# A minibinder against a bacterial conserved domain protein

The binder covered a surface formed by two short helical stretches and their adjoining loops on the target, a bacterial protein known as conserved domain protein. The sequence used may be a single domain of it.

Target sequence: MTFLANFSVFVDTRLCKSCGLCVMVCPKKVFELRAPDGKSVPVREEDCIGCTQCFNICPDFAITVFKKEGVQA

Starting minibinder, 89 residues: SMRAQVRQNFPGLSDDDHIRPMAEFFEINARIHAKARDRPGEVKDERTVLNLRMMLAVFAAEAGRDRDAARAAMEQTRDELRALLDALQ

Predicted complex (target, then binder):
């Protein structure tokens, strides 16, 4: 059985200052700081639970969390 | 509620004396984010320091190291962050 992710996460690397707060706060370890610039990357988006704490804690306003809504007509 | 999210997401805090200041911290951060996103330079250095301090105190509490000192640091940091929010008027 395949579990489908319900959320997407975006980090605007132009705004990110590599502080690591999103890594620290995420209970599902969605983010890692990645070379070469040390910026945050959402490497485990499929594990996001939509709590939005990363969005709210980021001092540089670099993170957005989207709910994936599959609208089936 | 925010307390329920904190209890679920940071189970090592375990008691309300540690959960409550972290829940308030998240609530205050959400309010700062909403008020300051069009003027980010006014808060981001101070918020970075306070948010890092909070997370380090939370990790110390979850590790079981000097839980009373960790709680006091969490409360102090929450209060400093609230003062930052109040100054954004």
């Amino acid at each position: 059985m395949t579990f489908l992710a319900n959320f997407s996460v975006f980090v605007d690397t132009r705004l990110c200052k590599s502080c690591g707060l999103c890594v620290m706060v995420c209970p599902k370890k969605v983010f890692e700081l990645r070379a070469p610039d040390g910026k945050s990357v959402p490497v485990r988006e499929e594990d996001c639970i939509g709590c939005t704490q990363c969005f709210n804690i980021c001092p540089d306003f670099a993170i957005t969390v989207f709910k994936k809504e599959g609208v089936q007509a | 509620s925010m307390r329920a999210q904190v209890r679920q997401n940071f189970p090592g805090l375990s008691d309300d004396d540690h959960i409550r200041p972290m829940a308030e911290f998240f609530e205050i951060n959400a309010r700062i984010h909403a008020k300051a996103r069009d003027r980010p330079g006014e808060v981001k250095d101070e918020r970075t320091v306070l948010n890092l301090r909070m997370m380090l105190a939370v990790f110390a509490a979850e590790a079981g190291r000097d839980r009373d000192a960790a709680r006091a640091a969490m409360e102090q940091t929450r209060d400093e962050l609230r003062a930052l929010l109040d100054a954004l008027q």

One side of the target surface included L21, M24 and V25. The other ran from Q53 through I57 into a loop bearing P59, D60 and F61. All structures and changes in binding described here were computed, and none was measured.

A script chose the mutations. Each variant was made from the best design so far, called the reference, and compared with it. The starting design was the first reference.

## The target's M24–V25 patch and F61 edge

The first variant changed F to Y at position 10, in a binder loop where the phenylalanine rested against target V25. The predicted effect on binding was essentially none, and the mutation was not kept. The tyrosine formed hydrogen bonds to the V25 backbone and to target Q53, but these may only have repaid the cost of taking polar groups out of water.

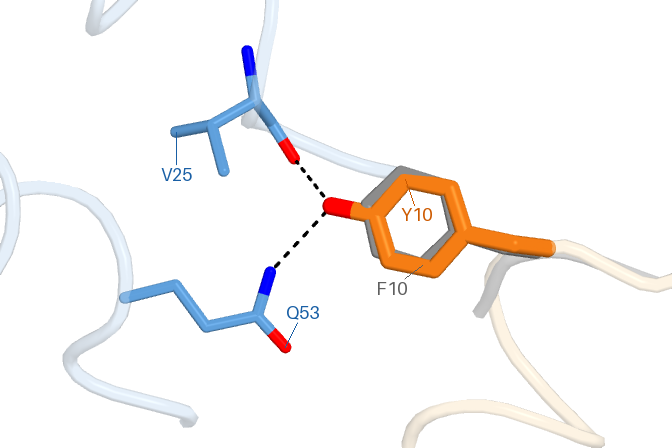
F to Y at binder position 10 beside target V25 and Q53, with the old side chain in gray, the new one in orange and target residues in blue. In every panel, a dashed line is a polar contact in that particular model; the discussion ignores those that don't recur across predictions.

In binder helix 3, F59 lay against target M24. The variant with F to V at position 59 kept about the same predicted affinity and did not replace the reference. Valine only grazed M24, and the salt bridge from binder K44 to target D60 disappeared. A large ring therefore seemed dispensable here.

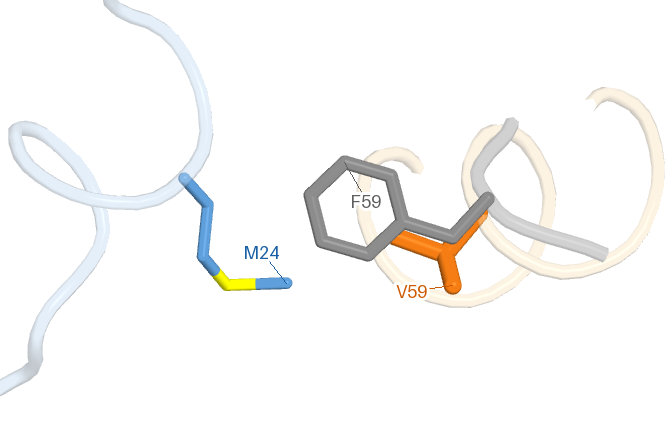
F to V at binder position 59, with target M24.

Binder L52, on the same helix, contacted target L21. Taken on its own, L to M at position 52 appeared neutral for modelled binding, so leucine stayed. The longer, flexible methionine reached target M24 as well as L21, but that extra nonpolar contact apparently added little.

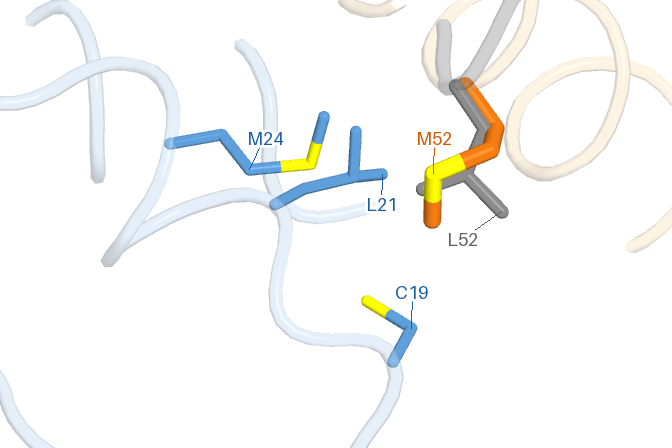
L to M at binder position 52, with target C19, L21 and M24.

The mutation F to H at position 59 put a different ring in place of the one touching target M24. It was classed as strongly affinity-reducing in the prediction and was dropped. No reliable bound arrangement emerged, so new contacts could not be read. Histidine's polar nitrogens may have been a poor match for the greasy methionine side chain.

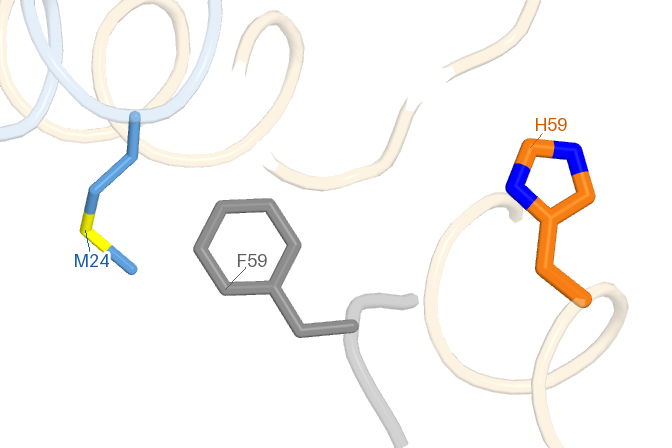
F to H at binder position 59, overlaid on the reference pose, with target M24.

In binder helix 2, A36 only brushed target F61. According to the model, A to L at position 36 likely had no effect on binding, and the reference stood. Despite its size, leucine also made little contact with F61. Elsewhere, binder Q5 met target C51, while binder R47 lost its hydrogen bond to the target C58 backbone.

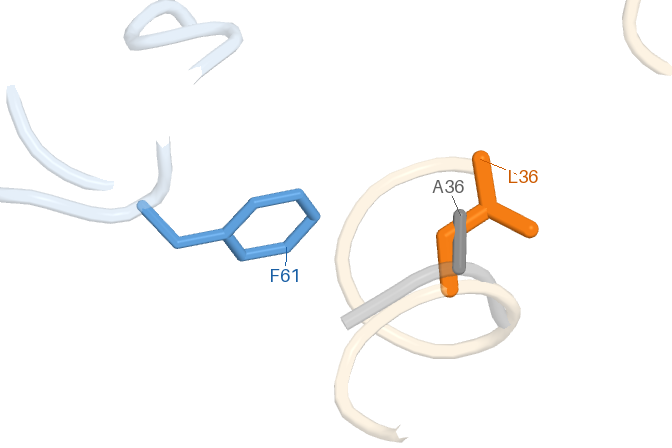
A to L at binder position 36, with target F61.

Next, F to K at position 59 exchanged the ring on target M24 for a positively charged chain. This probably impaired binding, as modelled, and was not kept. Lysine found no lasting partner, consistent with a preference for nonpolar residues here. Other contacts shifted too: binder N9, F26 and N29 gained interactions, while binder R37 left target F61 and binder M55 left target I57.

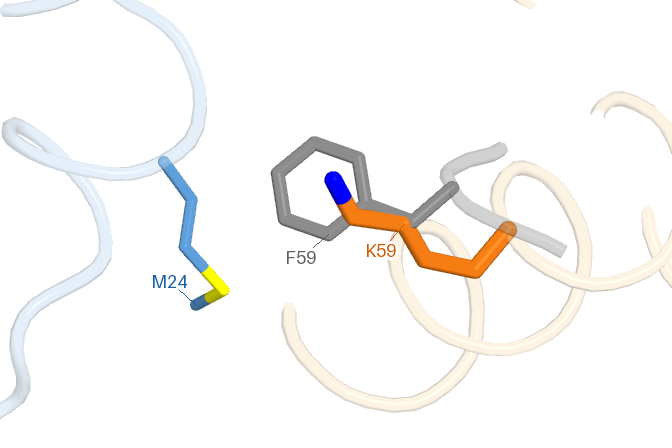
F to K at binder position 59, with target M24.

## The faces of binder helices 2 and 3

Binder K44, in helix 3, lay against target P59 and formed a salt bridge with target D60. The prediction for K to L at position 44 was very unfavorable, and the mutation was discarded. The variant could not be placed on the target with confidence. Leucine could not pair with D60, which may have mattered, although the valine variant at position 59 had lost that bridge without an evident penalty.

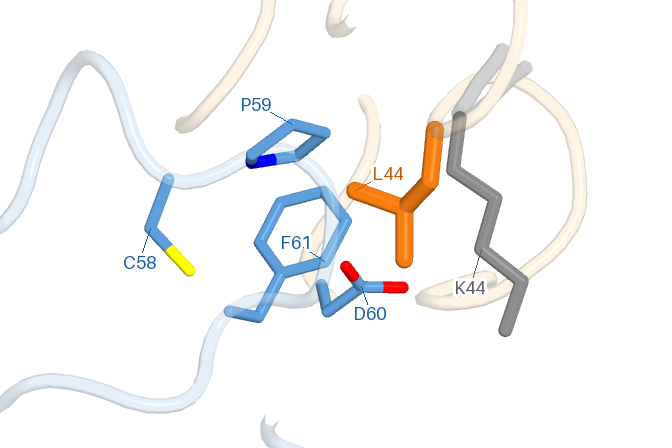
K to L at binder position 44, overlaid on the reference pose, with target P59, D60 and F61.

Further along helix 3, binder N51 touched target L21 and I57 and hydrogen-bonded to the I57 backbone. The variant with N to W at position 51 lost a great deal of predicted affinity and was rejected. Its binding mode was uncertain. Tryptophan was probably too bulky for a spot where a small amide had reached the target's main chain.

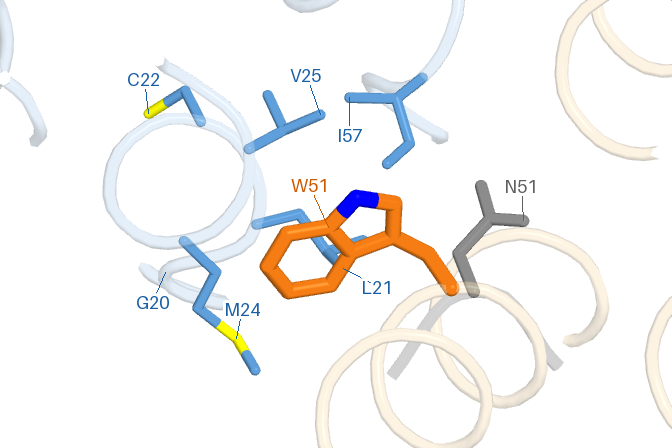
N to W at binder position 51, overlaid on the reference pose, with target residues including L21, V25 and I57.

In helix 2, binder F26 bridged the two sides of the site by contacting target V25 and Q53. By itself, F to R at position 26 appeared to disfavor binding strongly in the model, so phenylalanine stayed. No dependable complex was obtained. Covering V25 with a charged group in place of a nonpolar ring would plausibly have been costly.

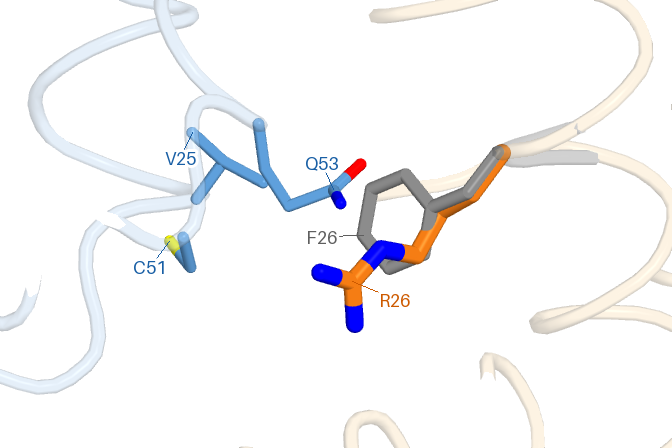
F to R at binder position 26, overlaid on the reference pose, with target V25, C51 and Q53.

The mutation L to F at position 56 enlarged a binder helix 3 residue that leaned on target M24. Its computed classification was affinity-neutral, and it was not carried forward. Phenylalanine touched the same methionine and gained no other partner, suggesting that either hydrophobic side chain could do the job.

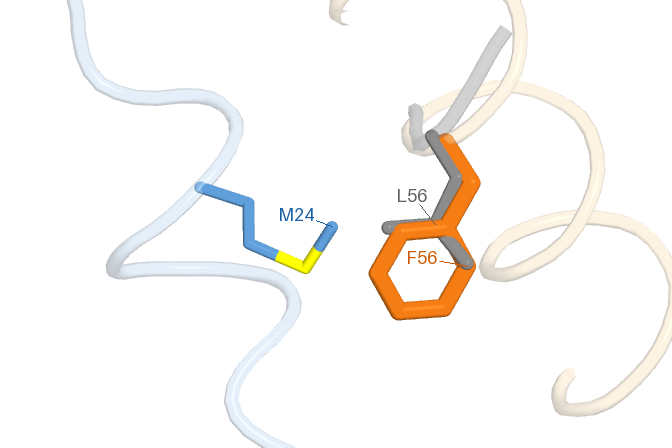
L to F at binder position 56, with target M24.

Binder N29, in helix 2, made only glancing contact with target N56 and I57. From what the model showed, N to Y at position 29 likely diminished binding greatly, and the reference was unchanged. The variant had no well-defined placement. The sparse original contacts did not explain so large a loss, though there may have been too little room for a tyrosine ring.

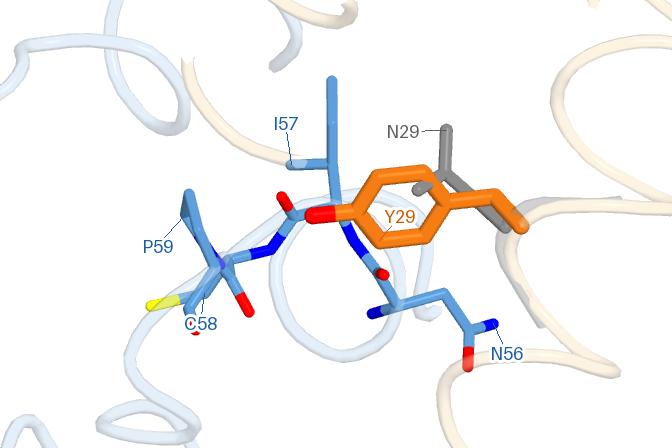
N to Y at binder position 29, overlaid on the reference pose, with target N56, I57, C58 and P59.

With F to E at position 26, an acid replaced the binder ring that touched target V25 and Q53. The prediction was that this probably impaired binding severely, and it was dropped. Again the model gave no trustworthy complex. Since both charges had fared badly here, the likelier cause was the loss of nonpolar packing, whatever the sign of the charge.

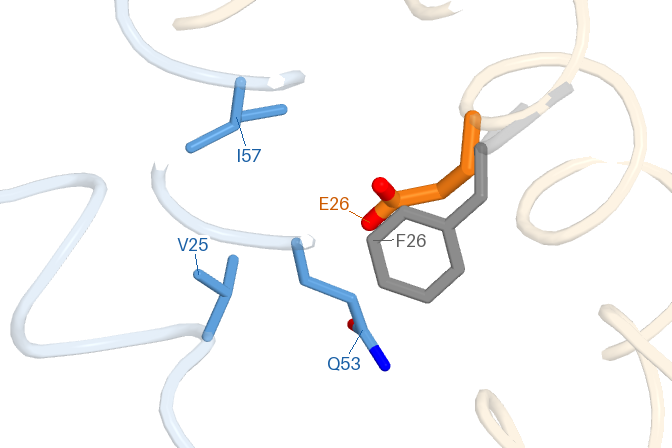
F to E at binder position 26, with target V25, Q53 and I57.

## The target segment from I57 to D60

The mutation K to R at position 44 altered the binder residue that contacted target P59 and paired with target D60. Its predicted effect was favorable, and this variant became the reference. Arginine retained both interactions and also packed against D60. Its broad, flat charged group probably fitted this loop more fully than lysine, while supplying the charge that leucine had lacked.

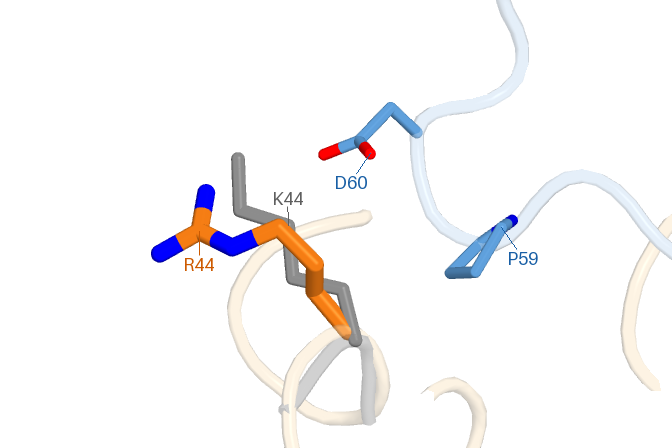
K to R at binder position 44, with target P59 and D60.

With R44 in place, N to Y at position 51 replaced the binder amide that touched target L21 and bonded to the target I57 backbone. The variant lost much of its computed affinity and was set aside. It settled into no convincing bound position. As with tryptophan, a large ring probably crowded the site and disrupted the backbone hydrogen bond.

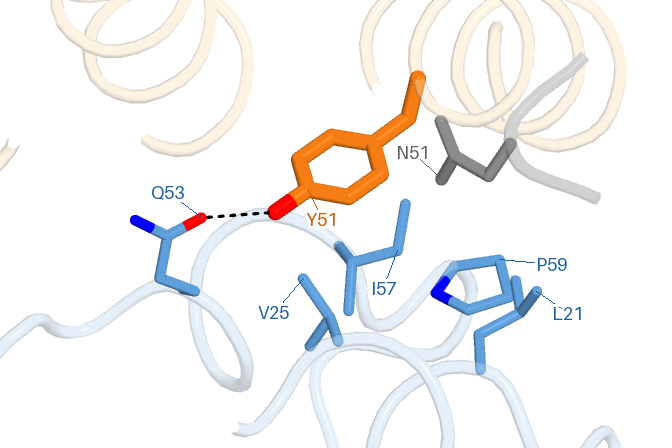
N to Y at binder position 51, with target residues including L21, I57 and P59.

## The target segment from C19 to V25

Binder L52 still rested on target L21. As a single change, L to H at position 52 appeared to favor predicted binding, and the variant carrying R44 and H52 became the reference. Histidine hydrogen-bonded to the target C19 backbone and lay against C19, L21 and M24. Binder F25 also picked up target I57, while binder V43 and T48 lost touch with target F61 and P59, respectively. Methionine had reached M24 without benefit, so the gain plausibly came from combining packing with a hydrogen bond.

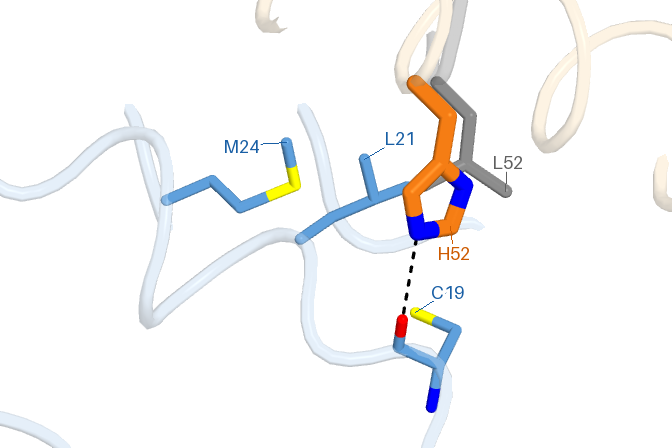
L to H at binder position 52, with target C19, L21 and M24.

The mutation H to K at position 52 then replaced the ring that engaged target C19, L21 and M24. It was classed as affinity-reducing by the model, so histidine stayed. Lysine preserved the C19 hydrogen bond and the contacts with C19 and L21, but lost M24. Binder F25 left target I57, and binder T48 returned to target P59. The hydrogen bond alone seemed insufficient, perhaps because a flexible, charged chain suited this nonpolar patch less well than a compact ring.

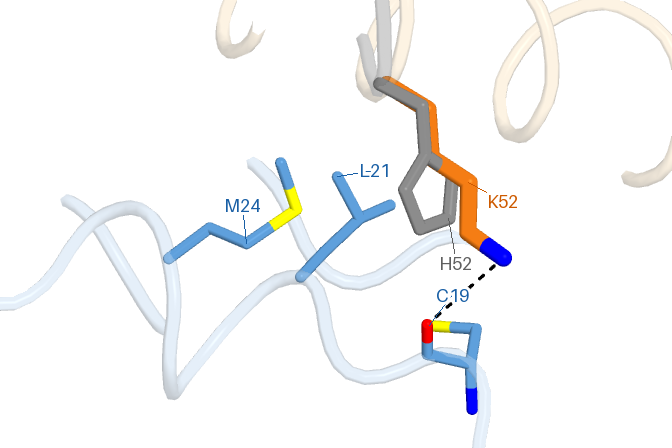
H to K at binder position 52, with target C19, L21 and M24.

With F to D at position 59, a short acid replaced the binder ring lying on target M24. Judging by the model, this likely diminished binding, and it was not kept. Aspartate held no stable contact with the target, and binder F25 and T48 shifted as in the preceding variant. Valine had been tolerated here whereas histidine, lysine and aspartate had not, pointing to polarity as the problem. The contacts did not explain why histidine cost the most.

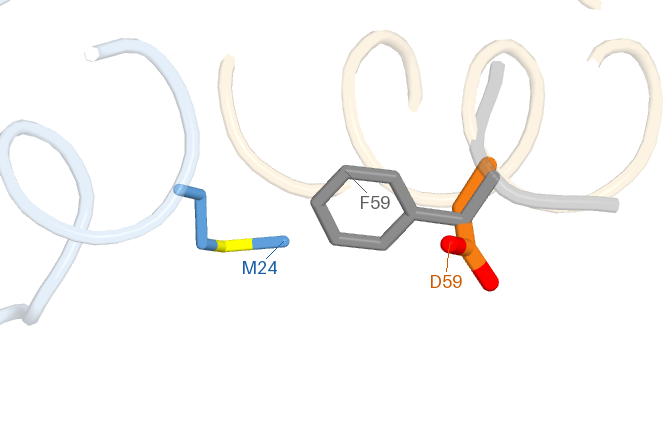
F to D at binder position 59, with target M24.

The mutation F to Y at position 10 came up again, now in a reference where the binder's phenylalanine only skimmed target V25. It probably made no difference to computed binding and was not adopted. Tyrosine again bonded to the V25 backbone, while binder N51 lost its hydrogen bond to the target I57 backbone. In neither background did added hydrogen bonding from this loop bring a predicted gain.

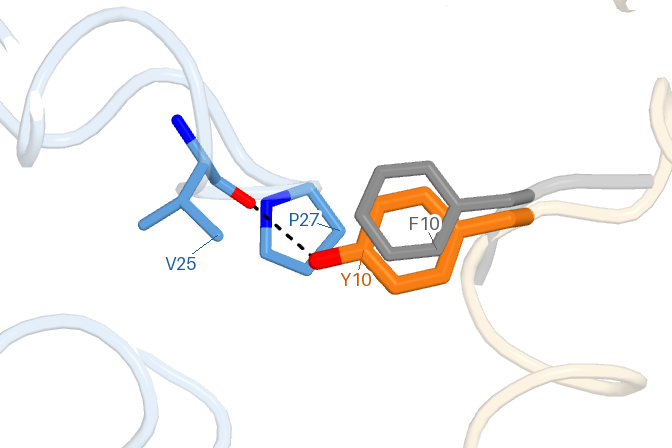
F to Y at binder position 10, with target V25 and P27.

## The whole interface

The best design carried two mutations, K to R at position 44 and L to H at position 52. It was predicted to bind better than the starting design, and its interface was modelled with confidence.

Final sequence: SMRAQVRQNFPGLSDDDHIRPMAEFFEINARIHAKARDRPGEVRDERTVLNHRMMLAVFAAEAGRDRDAARAAMEQTRDELRALLDALQ

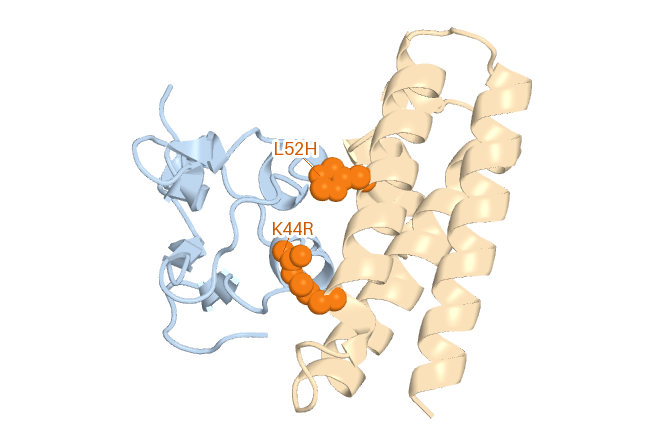
The whole final complex, with the target in pale blue, the binder in pale orange and the side chains that differ from the start as orange spheres.

The predictions favored a binder that combined nonpolar packing with hydrogen bonds to the target's backbone. Helices 2 and 3 carried most of the interface. Binder H33 bonded to the main chain of target F55, and binder R47 to that of target N56 and C58, although neither binder position was varied. Among the tested positions, the preferences were a nonpolar ring at 26 against target V25, arginine at 44 beside target D60, a small amide at 51 for the target I57 backbone, and histidine at 52 to bond with target C19 while covering L21 and M24.

Binder positions 56 and 59, over target M24, accepted other hydrophobic side chains, while tyrosine at 10 and leucine at 36 offered no predicted advantage. The predictions argued against charge at 26, leucine in place of the positive residue at 44, large aromatic rings at 29 or 51, lysine at 52, and polar or charged residues at 59.